# Shaping a minibinder against EspC

The target was the excreted virulence factor EspC (type VII ESX diderm) from Nocardioides, or possibly one domain of it.

Target sequence: MNQPHGPQVGAELAELYLKGKSTLPLVAGEVNGAADNVQGATIYSAMSRSAALGLGASGCYDSFSAARSSLSMRLETLGQQLDTAGINIMKTARDLADVDAATSTAFRNHGGEFPQ

Starting binder: MARRRRGRRRRRRSREELEEELEEYRELRRLFSKFRSDALSPLTERKKFRIIYVLFEILRILPSVLKHHPGFSPRARARLRQLERRAFRILRDL

Predicted starting complex, target first:
């Protein structure tokens, strides 16, 4: 015979739910903000030179532009991964909390929410 | 009329070109340093720590749920283990 586990699991699932719903989106937003900052970084016209100056066809401009795009894309990917993980964690915790009345009551009491 | 036009012009022009390249190099180093400082500083330490902290919190909770409620169906346990694997993947790639 299993011990009653509803209130304990409900509270644990609510904690997990809040990490997915609130905490992960917060840090994802900070990563996405960093990606925006990188994408908005100025690449000055002084970085663009003719091939006659020995710095390549466009000087360093194309290299900095490529580095900016690559870094911005990597940060966007991380932000997306954190957002997606948050959604999956939130939904899984909520779905599993709906197993019985004691579990779902504890889930709500600890800040979990069920869709209407 | 019989001077080495290419040799003398190249030497003087070469020196001017080298000086211009050095100035451009210093300016590019300054701009790259500013770009790195402005764009990357907020993510390098503090933001990484916050991400790691949240993922460790998730990885603490998941085993506890699995341990305290062995009556979860195989499908429910698989969903929880998938969340665990996702958290580890993000940490690994961080």
């Amino acid at each position: 015979m299993n011990q009653p586990h509803g209130p304990q699991v409900g509270a644990e699932l609510a904690e997990l739910y809040l990490k997915g719903k609130s905490t992960l989106p917060l840090v994802a937003g900070e990563v996405n903000g960093a990606a925006d900052n990188v994408q908005g970084a100025t690449i000055y016209s002084a970085m663009s030179r003719s091939a006659a100056l020995g710095l390549g066809a466009s000087g360093c401009y194309d290299s900095f532009s490529a580095a900016r795009s690559s870094l911005s894309m990597r940060l966007e990917t991380l932000g997306q991964q954190l957002d997606t993980a948050g959604i999956n964690i939130m939904k899984t915790a909520r779905d599993l909390a709906d197993v019985d009345a004691a579990t779902s009551t504890a889930f709500r009491n600890h800040g979990g929410e069920f869709p209407q | 009329m019989a001077r080495r036009r290419r040799g003398r012009r190249r030497r003087r022009r070469s020196r001017e070109e080298l000086e211009e390249e050095l100035e451009e190099y210093r300016e590019l180093r300054r701009l790259f340093s500013k770009f790195r400082s402005d764009a990357l500083s907020p993510l390098t330490e503090r933001k990484k720590f916050r991400i790691i902290y949240v993922l460790f919190e998730i990885l603490r909770i998941l085993p506890s749920v699995l341990k305290h409620h062995p009556g979860f169906s195989p499908r429910a346990r698989a969903r929880l283990r998938q969340l665990e694997r996702r958290a580890f993947r993000i940490l690994r790639d961080l």

None of these binders was made or assayed; all structures and effects on binding are predictions.

## The binder's central loop and the helices after it

Round 1 tried p.Leu43Val at a loop residue that rested on target Leu75. Predicted binding was weaker than for the parent, the best design so far. Valine only grazed target Ala34, and binder Ala39 lost target Val38, suggesting that the shorter side chain lacked reach.

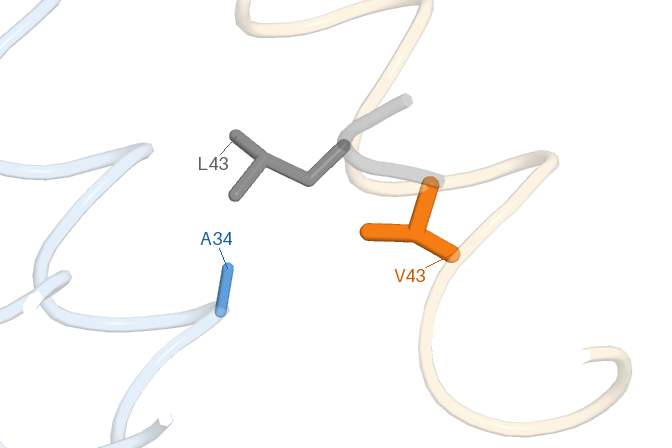
The p.Leu43Val swap near target Ala34, with the old binder overlaid on the new pose (old side chain gray, new orange, target residues blue). Dashes in these pictures mark polar contacts in a single prediction; only those that persist from model to model count as bonds in the text.

Round 2 introduced p.Ser64Asp + p.Leu83Phe. The serine had hydrogen-bonded to target Glu12, and the leucine had lain against target Asn88, Ile89 and Thr92. The pair was expected to reduce affinity sharply. No reliable pose emerged; repulsion from Glu12 and crowding by the ring were both plausible causes.

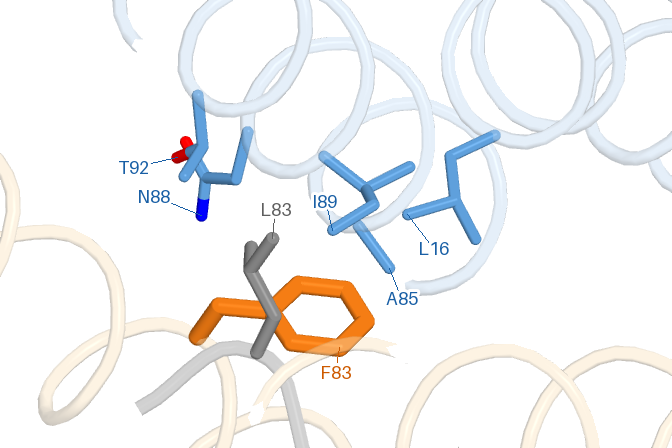
The p.Leu83Phe swap among target Leu16, Ala85, Asn88, Ile89 and Thr92.

In round 3, p.Val65Tyr + p.Leu83Trp replaced that same leucine and a valine touching target Glu12 and Leu13. Predicted binding was far weaker. The binder could not be placed with confidence, perhaps because one or both aromatic groups overfilled sites suited to smaller, aliphatic side chains.

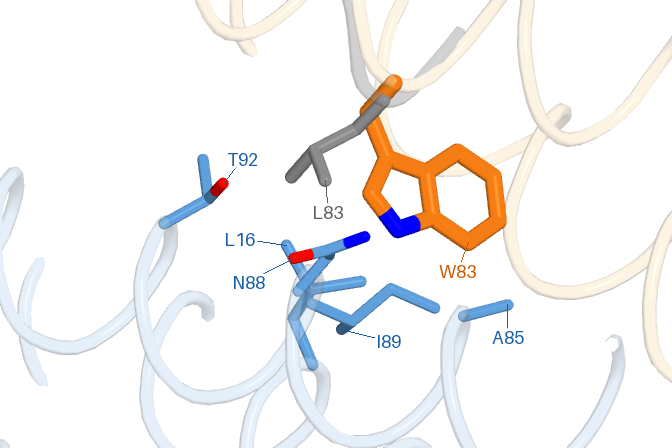
The p.Leu83Trp swap with target Leu16, Ala85, Asn88, Ile89 and Thr92.

Round 4 reversed a charge with p.Glu57Arg. The glutamate had formed a salt bridge to target Lys19 while lying near the like-charged target Glu15. This variant was inferior by the score. Arginine paired with Glu15 but still lay against Lys19, probably trading one repulsion for another.

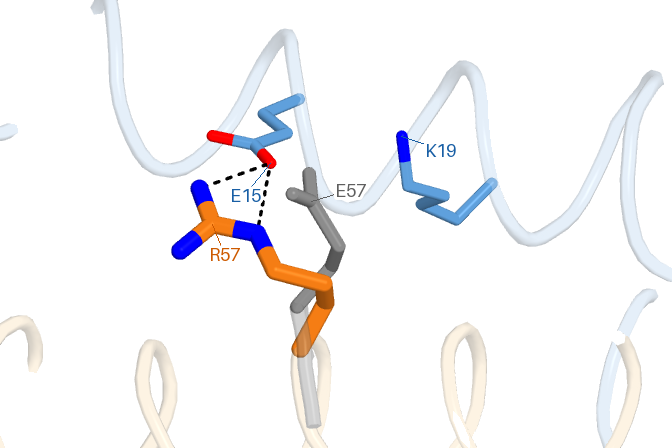
The p.Glu57Arg swap beside target Glu15 and Lys19.

Round 5 made the opposite reversal, p.Arg86Glu, where arginine had leaned on target Ala85. The swap was expected to enhance affinity and was carried forward. Glutamate kept that contact and added a hydrogen bond to target Asn88, a likely source of the gain, since a carboxylate readily accepts a hydrogen bond from an amide.

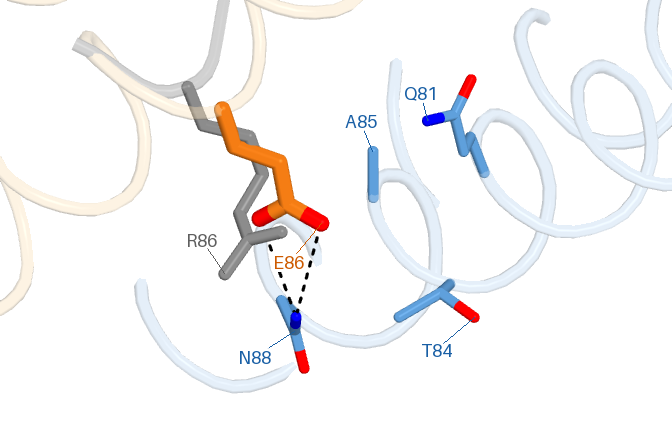
The p.Arg86Glu swap near target Gln81, Thr84, Ala85 and Asn88.

## The hydrophobic middle and its borders

Round 6 combined p.Leu40Ile + p.Leu43Met + p.Leu83Gly. On the target, the first leucine had touched Leu71, the second Val31 and Leu75, and the third Asn88, Ile89 and Thr92. Predicted binding was much weaker, and the pose was uncertain. Glycine removes packing and tends to loosen helices, which made it a suspect, though its effect was not isolated.

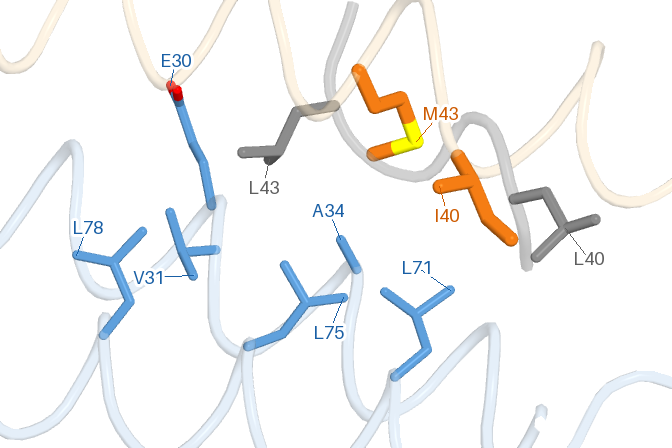
The p.Leu40Ile and p.Leu43Met swaps amid target residues including Val31, Leu71 and Leu75.

Round 7 brought p.Glu27Ser + p.Leu40Lys + p.Ile58Tyr. Binder Glu27 had no lasting partner, Leu40 had met target Leu71, and Ile58 had nestled among target Leu16, Lys19, Leu24 and Ile89. The result was far inferior by the score. No dependable pose was found; a charge or a bulky ring may have disrupted these largely nonpolar sites.

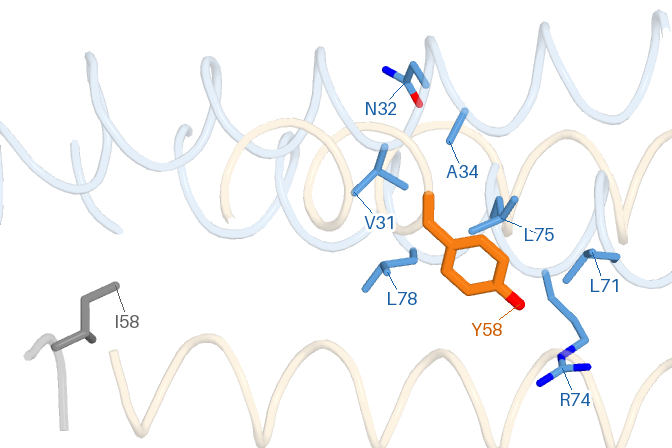
The p.Ile58Tyr variant overlaid on the earlier design's pose, with target residues including Val31, Ala34, Leu71 and Leu75.

Round 8 tested p.Pro42Ile + p.Arg79Thr + p.Arg89Asn. Binder Pro42 had touched target Leu75, Arg79 had met target Thr92 and formed a salt bridge to target Asp95, and Arg89 had brushed target Gln81. Together the swaps were expected to reduce affinity. Isoleucine met target Ala34 instead, threonine kept only Thr92, and asparagine found no stable partner. The lost salt bridge may have contributed.

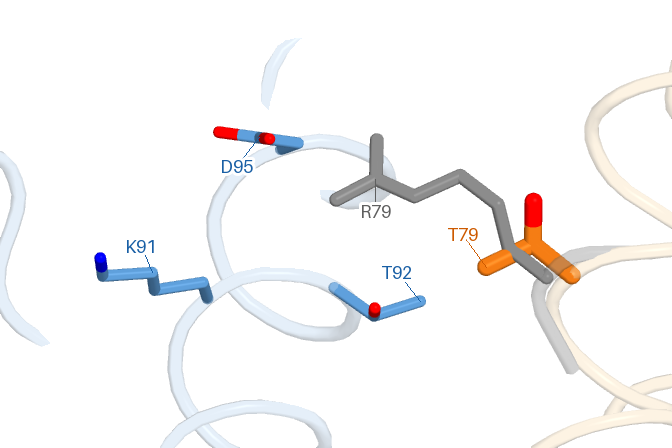
The p.Arg79Thr swap facing target Lys91, Thr92 and Asp95.

## Along the target's N-terminal helix

In round 9, p.Ser64Tyr replaced the serine hydrogen-bonded to target Glu12. Predicted binding was essentially unchanged, and the parent stayed. Tyrosine spread over target Gln8, Val9 and Glu12, and the following binder loop gained target Leu96 and Val99. Binder His68 lost its hold on Gln8, however, so gains and losses may have cancelled.

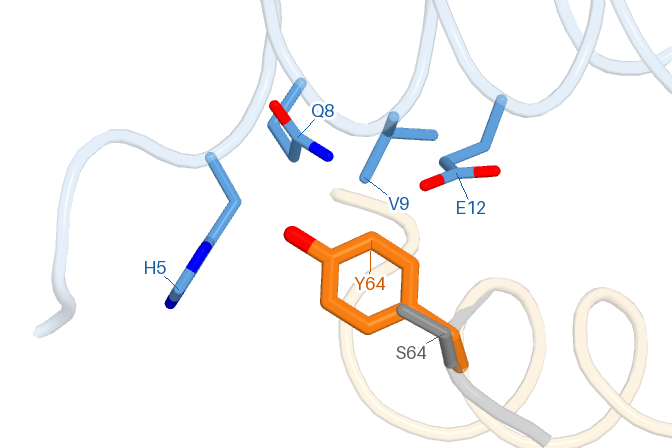
The p.Ser64Tyr swap with target His5, Gln8, Val9 and Glu12.

Round 10 applied p.Glu27Val + p.Ser64His to the same serine and to a glutamate without a steady target partner. Predicted binding weakened. Valine stayed clear of the target and histidine only skimmed target Glu12, so the hydrogen bond was apparently lost without the compensating packing that tyrosine had offered.

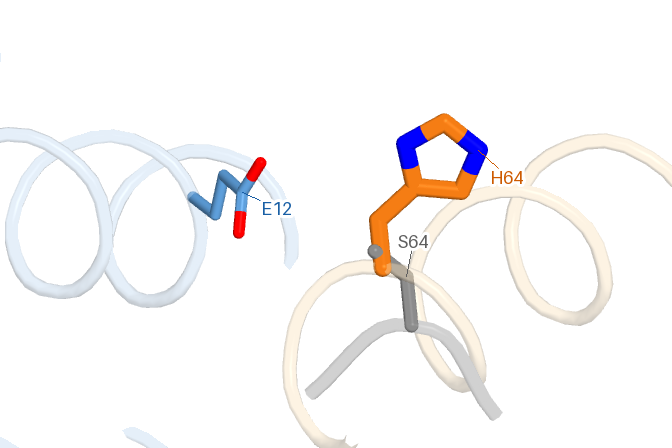
The p.Ser64His swap beside target Glu12.

Round 11 joined p.Glu21Met + p.Ile51Val + p.Ile58Phe. Binder Glu21 had made no regular contact, Ile51 had sat against target Val27 and Leu82, and Ile58 had filled the site around target Leu16 and Ile89. A large reduction in affinity was expected, and the binder's placement was unreliable. As in round 7, a ring at position 58 may have been too bulky, but other swaps accompanied it both times.

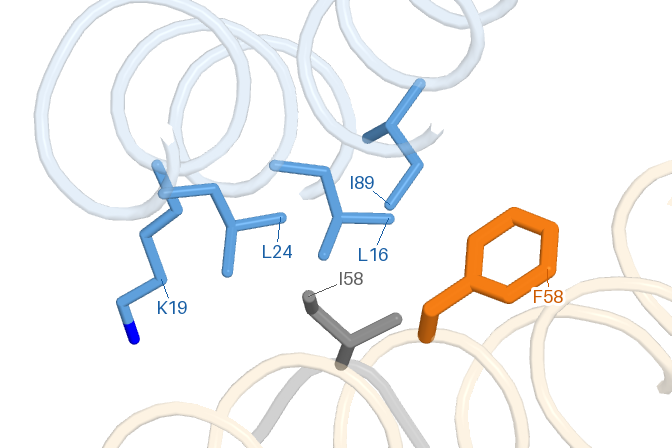
The p.Ile58Phe swap among target Leu16, Lys19, Leu24 and Ile89.

Round 12 paired p.Val65Ile + p.His69Arg. The valine had touched target Glu12 and Leu13, and the histidine target Val9. The variant was superior by the score and became the parent. Both positions kept their partners, while arginine also reached target Val99 and formed a salt bridge to target Asp100. Its length and charge offered a likely explanation, though snugger packing by isoleucine could have helped.

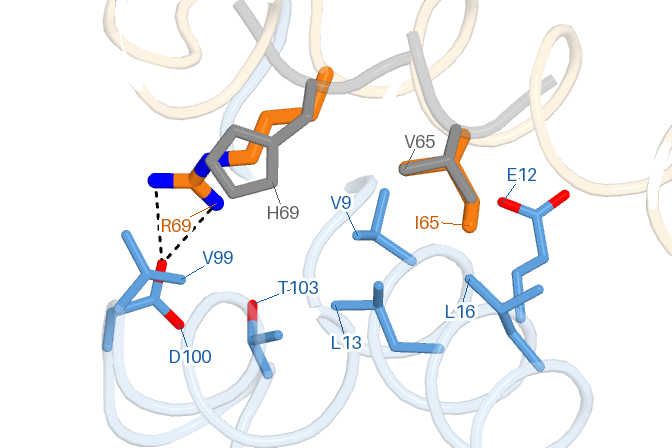
The p.Val65Ile and p.His69Arg swaps with target residues including Val9, Glu12, Leu13, Val99 and Asp100.

Round 13 tried p.Leu40Ile + p.His68Lys + p.Gly71Asp. The leucine had by then only grazed target Leu71, the histidine had touched target His5 and hydrogen-bonded to target Gln8 and Glu12, and the glycine had no consistent partner. Predicted binding was stronger, and all three swaps were kept. Lysine lay along target His5, Gln8 and Val9 and formed a salt bridge to Glu12, while aspartate hydrogen-bonded to target Gln3. Isoleucine remained marginal, so the new polar links seemed the likelier cause, though neither was tested alone.

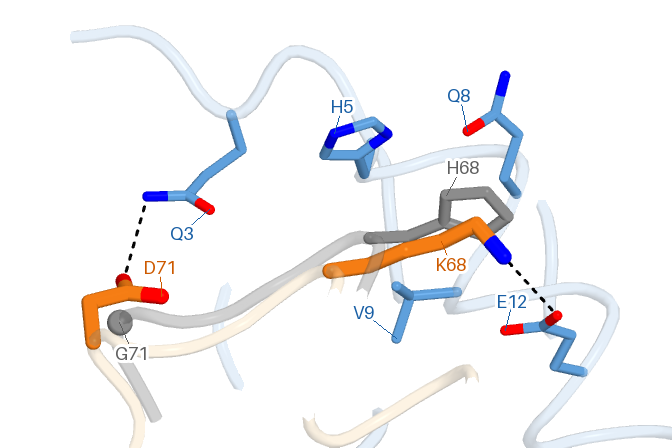
The p.His68Lys and p.Gly71Asp swaps near target Gln3, His5, Gln8, Val9 and Glu12.

## The rim of the interface

In round 14, p.Ala76Lys lengthened a residue resting on target Leu96. Affinity was expected to stay about level, and the swap was not kept. Lysine retained Leu96 without finding a charged partner, while binder Phe72 lost target Val99.

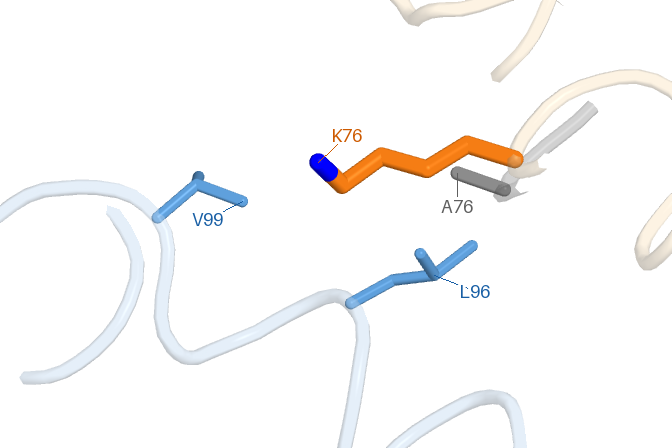
The p.Ala76Lys swap beside target Leu96 and Val99.

Round 15 used p.Glu17Asp + p.Ala76Lys, changing the alanine on target Leu96 along with a glutamate outside the interface. The score again barely moved, and the parent remained. Lysine behaved as before, and aspartate did not engage the target, presumably leaving it little influence.

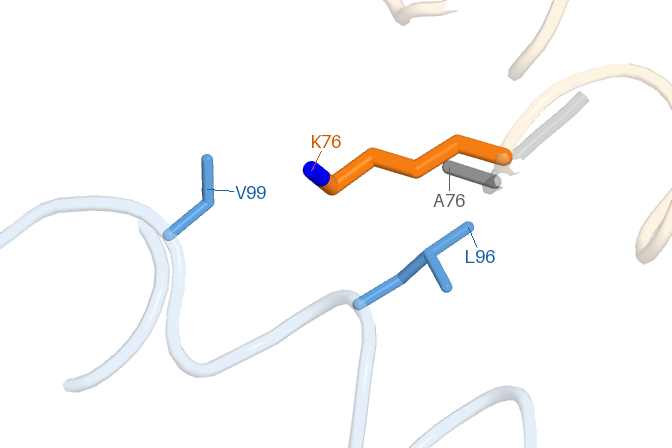
The p.Ala76Lys swap in the double variant, with target Leu96 and Val99.

Round 16 made p.Thr44Val at a loop position with no persistent target contact. Predicted binding held steady, so threonine stayed. The similarly sized valine also lacked a partner, which probably explained the tie, although binder Lys47 picked up target Val31 and binder Ile51 gained target Leu78.

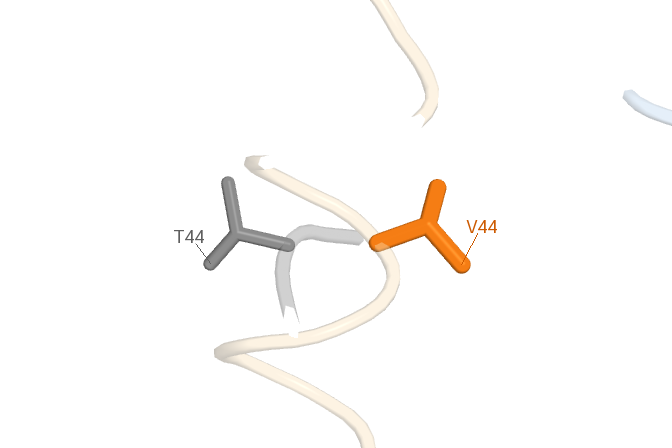
The p.Thr44Val swap, with no target residue near enough to be drawn.

In round 17, p.Lys47Ala trimmed a lysine that had brushed target Glu30. The variant was comparable by the score and was set aside. Alanine lightly touched target Glu30 and Val31, suggesting that the lysine's length and charge had added little.

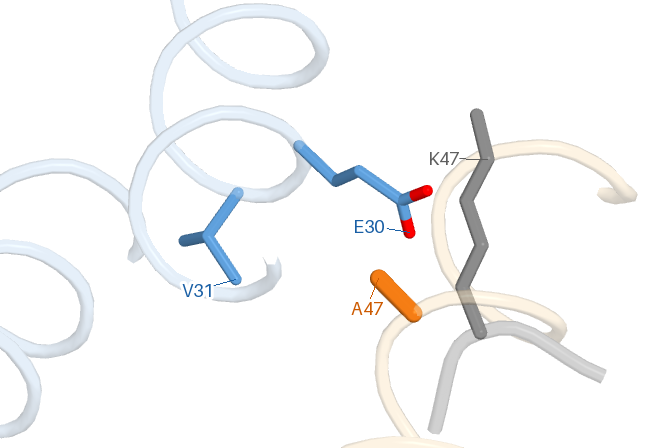
The p.Lys47Ala swap near target Glu30 and Val31.

## Around target Lys19

Round 18 tested p.Glu57Asp + p.Ile61Leu. The glutamate had lain on target Lys19 close to target Glu15, and the isoleucine on target Glu12, Glu15 and Leu16. No clear change in affinity was expected, and neither swap was adopted. Leucine preserved the contacts. Aspartate formed a salt bridge to Lys19 but remained near Glu15, which may have limited any benefit.

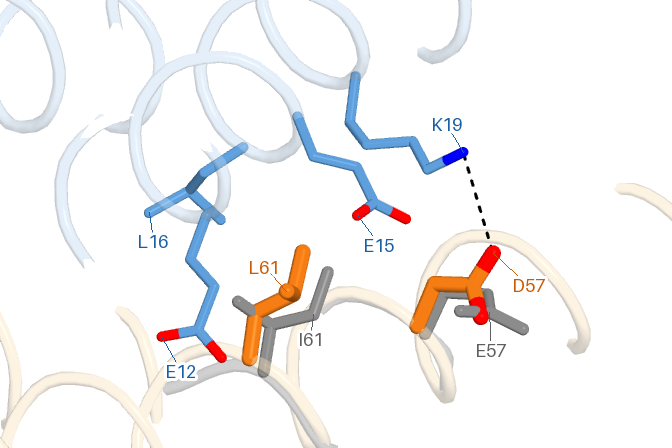
The p.Glu57Asp and p.Ile61Leu swaps with target Glu12, Glu15, Leu16 and Lys19.

Round 19 combined p.Thr44Val + p.Val54Glu + p.Leu80Ile. Binder Thr44 had lacked a firm contact, Val54 had touched target Lys19, Thr23 and Leu24, and Leu80 had met target Leu96. Predicted binding was similar, so the parent stood. The new valine reached target Leu75, isoleucine kept Leu96, and glutamate paired with Lys19 but gave up Leu24. Binder Arg50 lost its salt bridge to target Glu30, and binder Asp71 its bond to target Gln3, perhaps offsetting the gains.

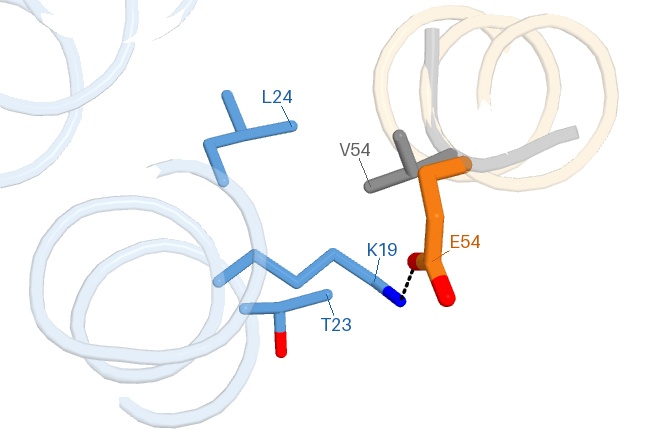
The p.Val54Glu swap facing target Lys19, Thr23 and Leu24.

## The interface as a whole

The best design came from round 13 and carried p.Leu40Ile + p.Val65Ile + p.His68Lys + p.His69Arg + p.Gly71Asp + p.Arg86Glu. Its predicted binding was far stronger than the starting binder's, and its interface was modelled with confidence.

Final binder: MARRRRGRRRRRRSREELEEELEEYRELRRLFSKFRSDAISPLTERKKFRIIYVLFEILRILPSILKKRPDFSPRARARLRQLEREAFRILRDL

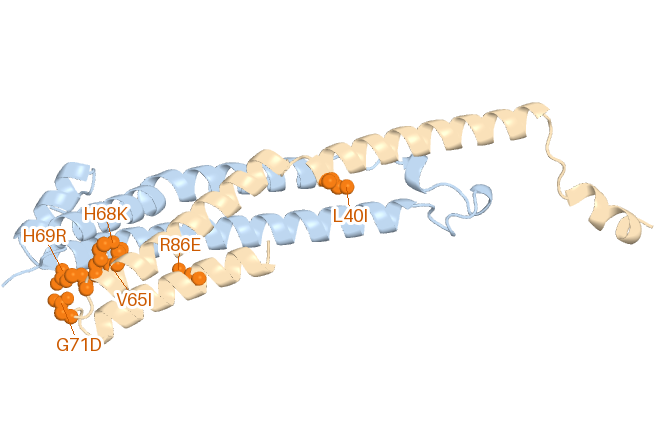
The final complex, with the target pale blue, the binder pale orange and side chains that differ from the start as orange spheres.

The predictions favored an aliphatic core, with binder Leu43, Ile51, Ile58, Ile61, Ile65 and Leu83 against the target's helices. Binder Leu28, Leu31, Phe32 and Phe35 formed a further nonpolar patch that was never varied. Around the core, the favored side chains matched specific polar partners: long cations at binder positions 68, 69 and 79 for target Glu12, Asp100 and Asp95, respectively, and hydrogen-bond acceptors at 71 and 86 for target Gln3 and Asn88. Of these, only Glu86 was supported by a single swap.

The predictions argued against shortening binder Leu43 to valine or placing arginine at 57. On the less direct evidence of combined swaps, they also disfavored rings at 58 or 83, glycine at 83, aspartate or histidine at 64, and giving up Arg79. The swaps tried at binder positions 44, 47 and 76 made little predicted difference.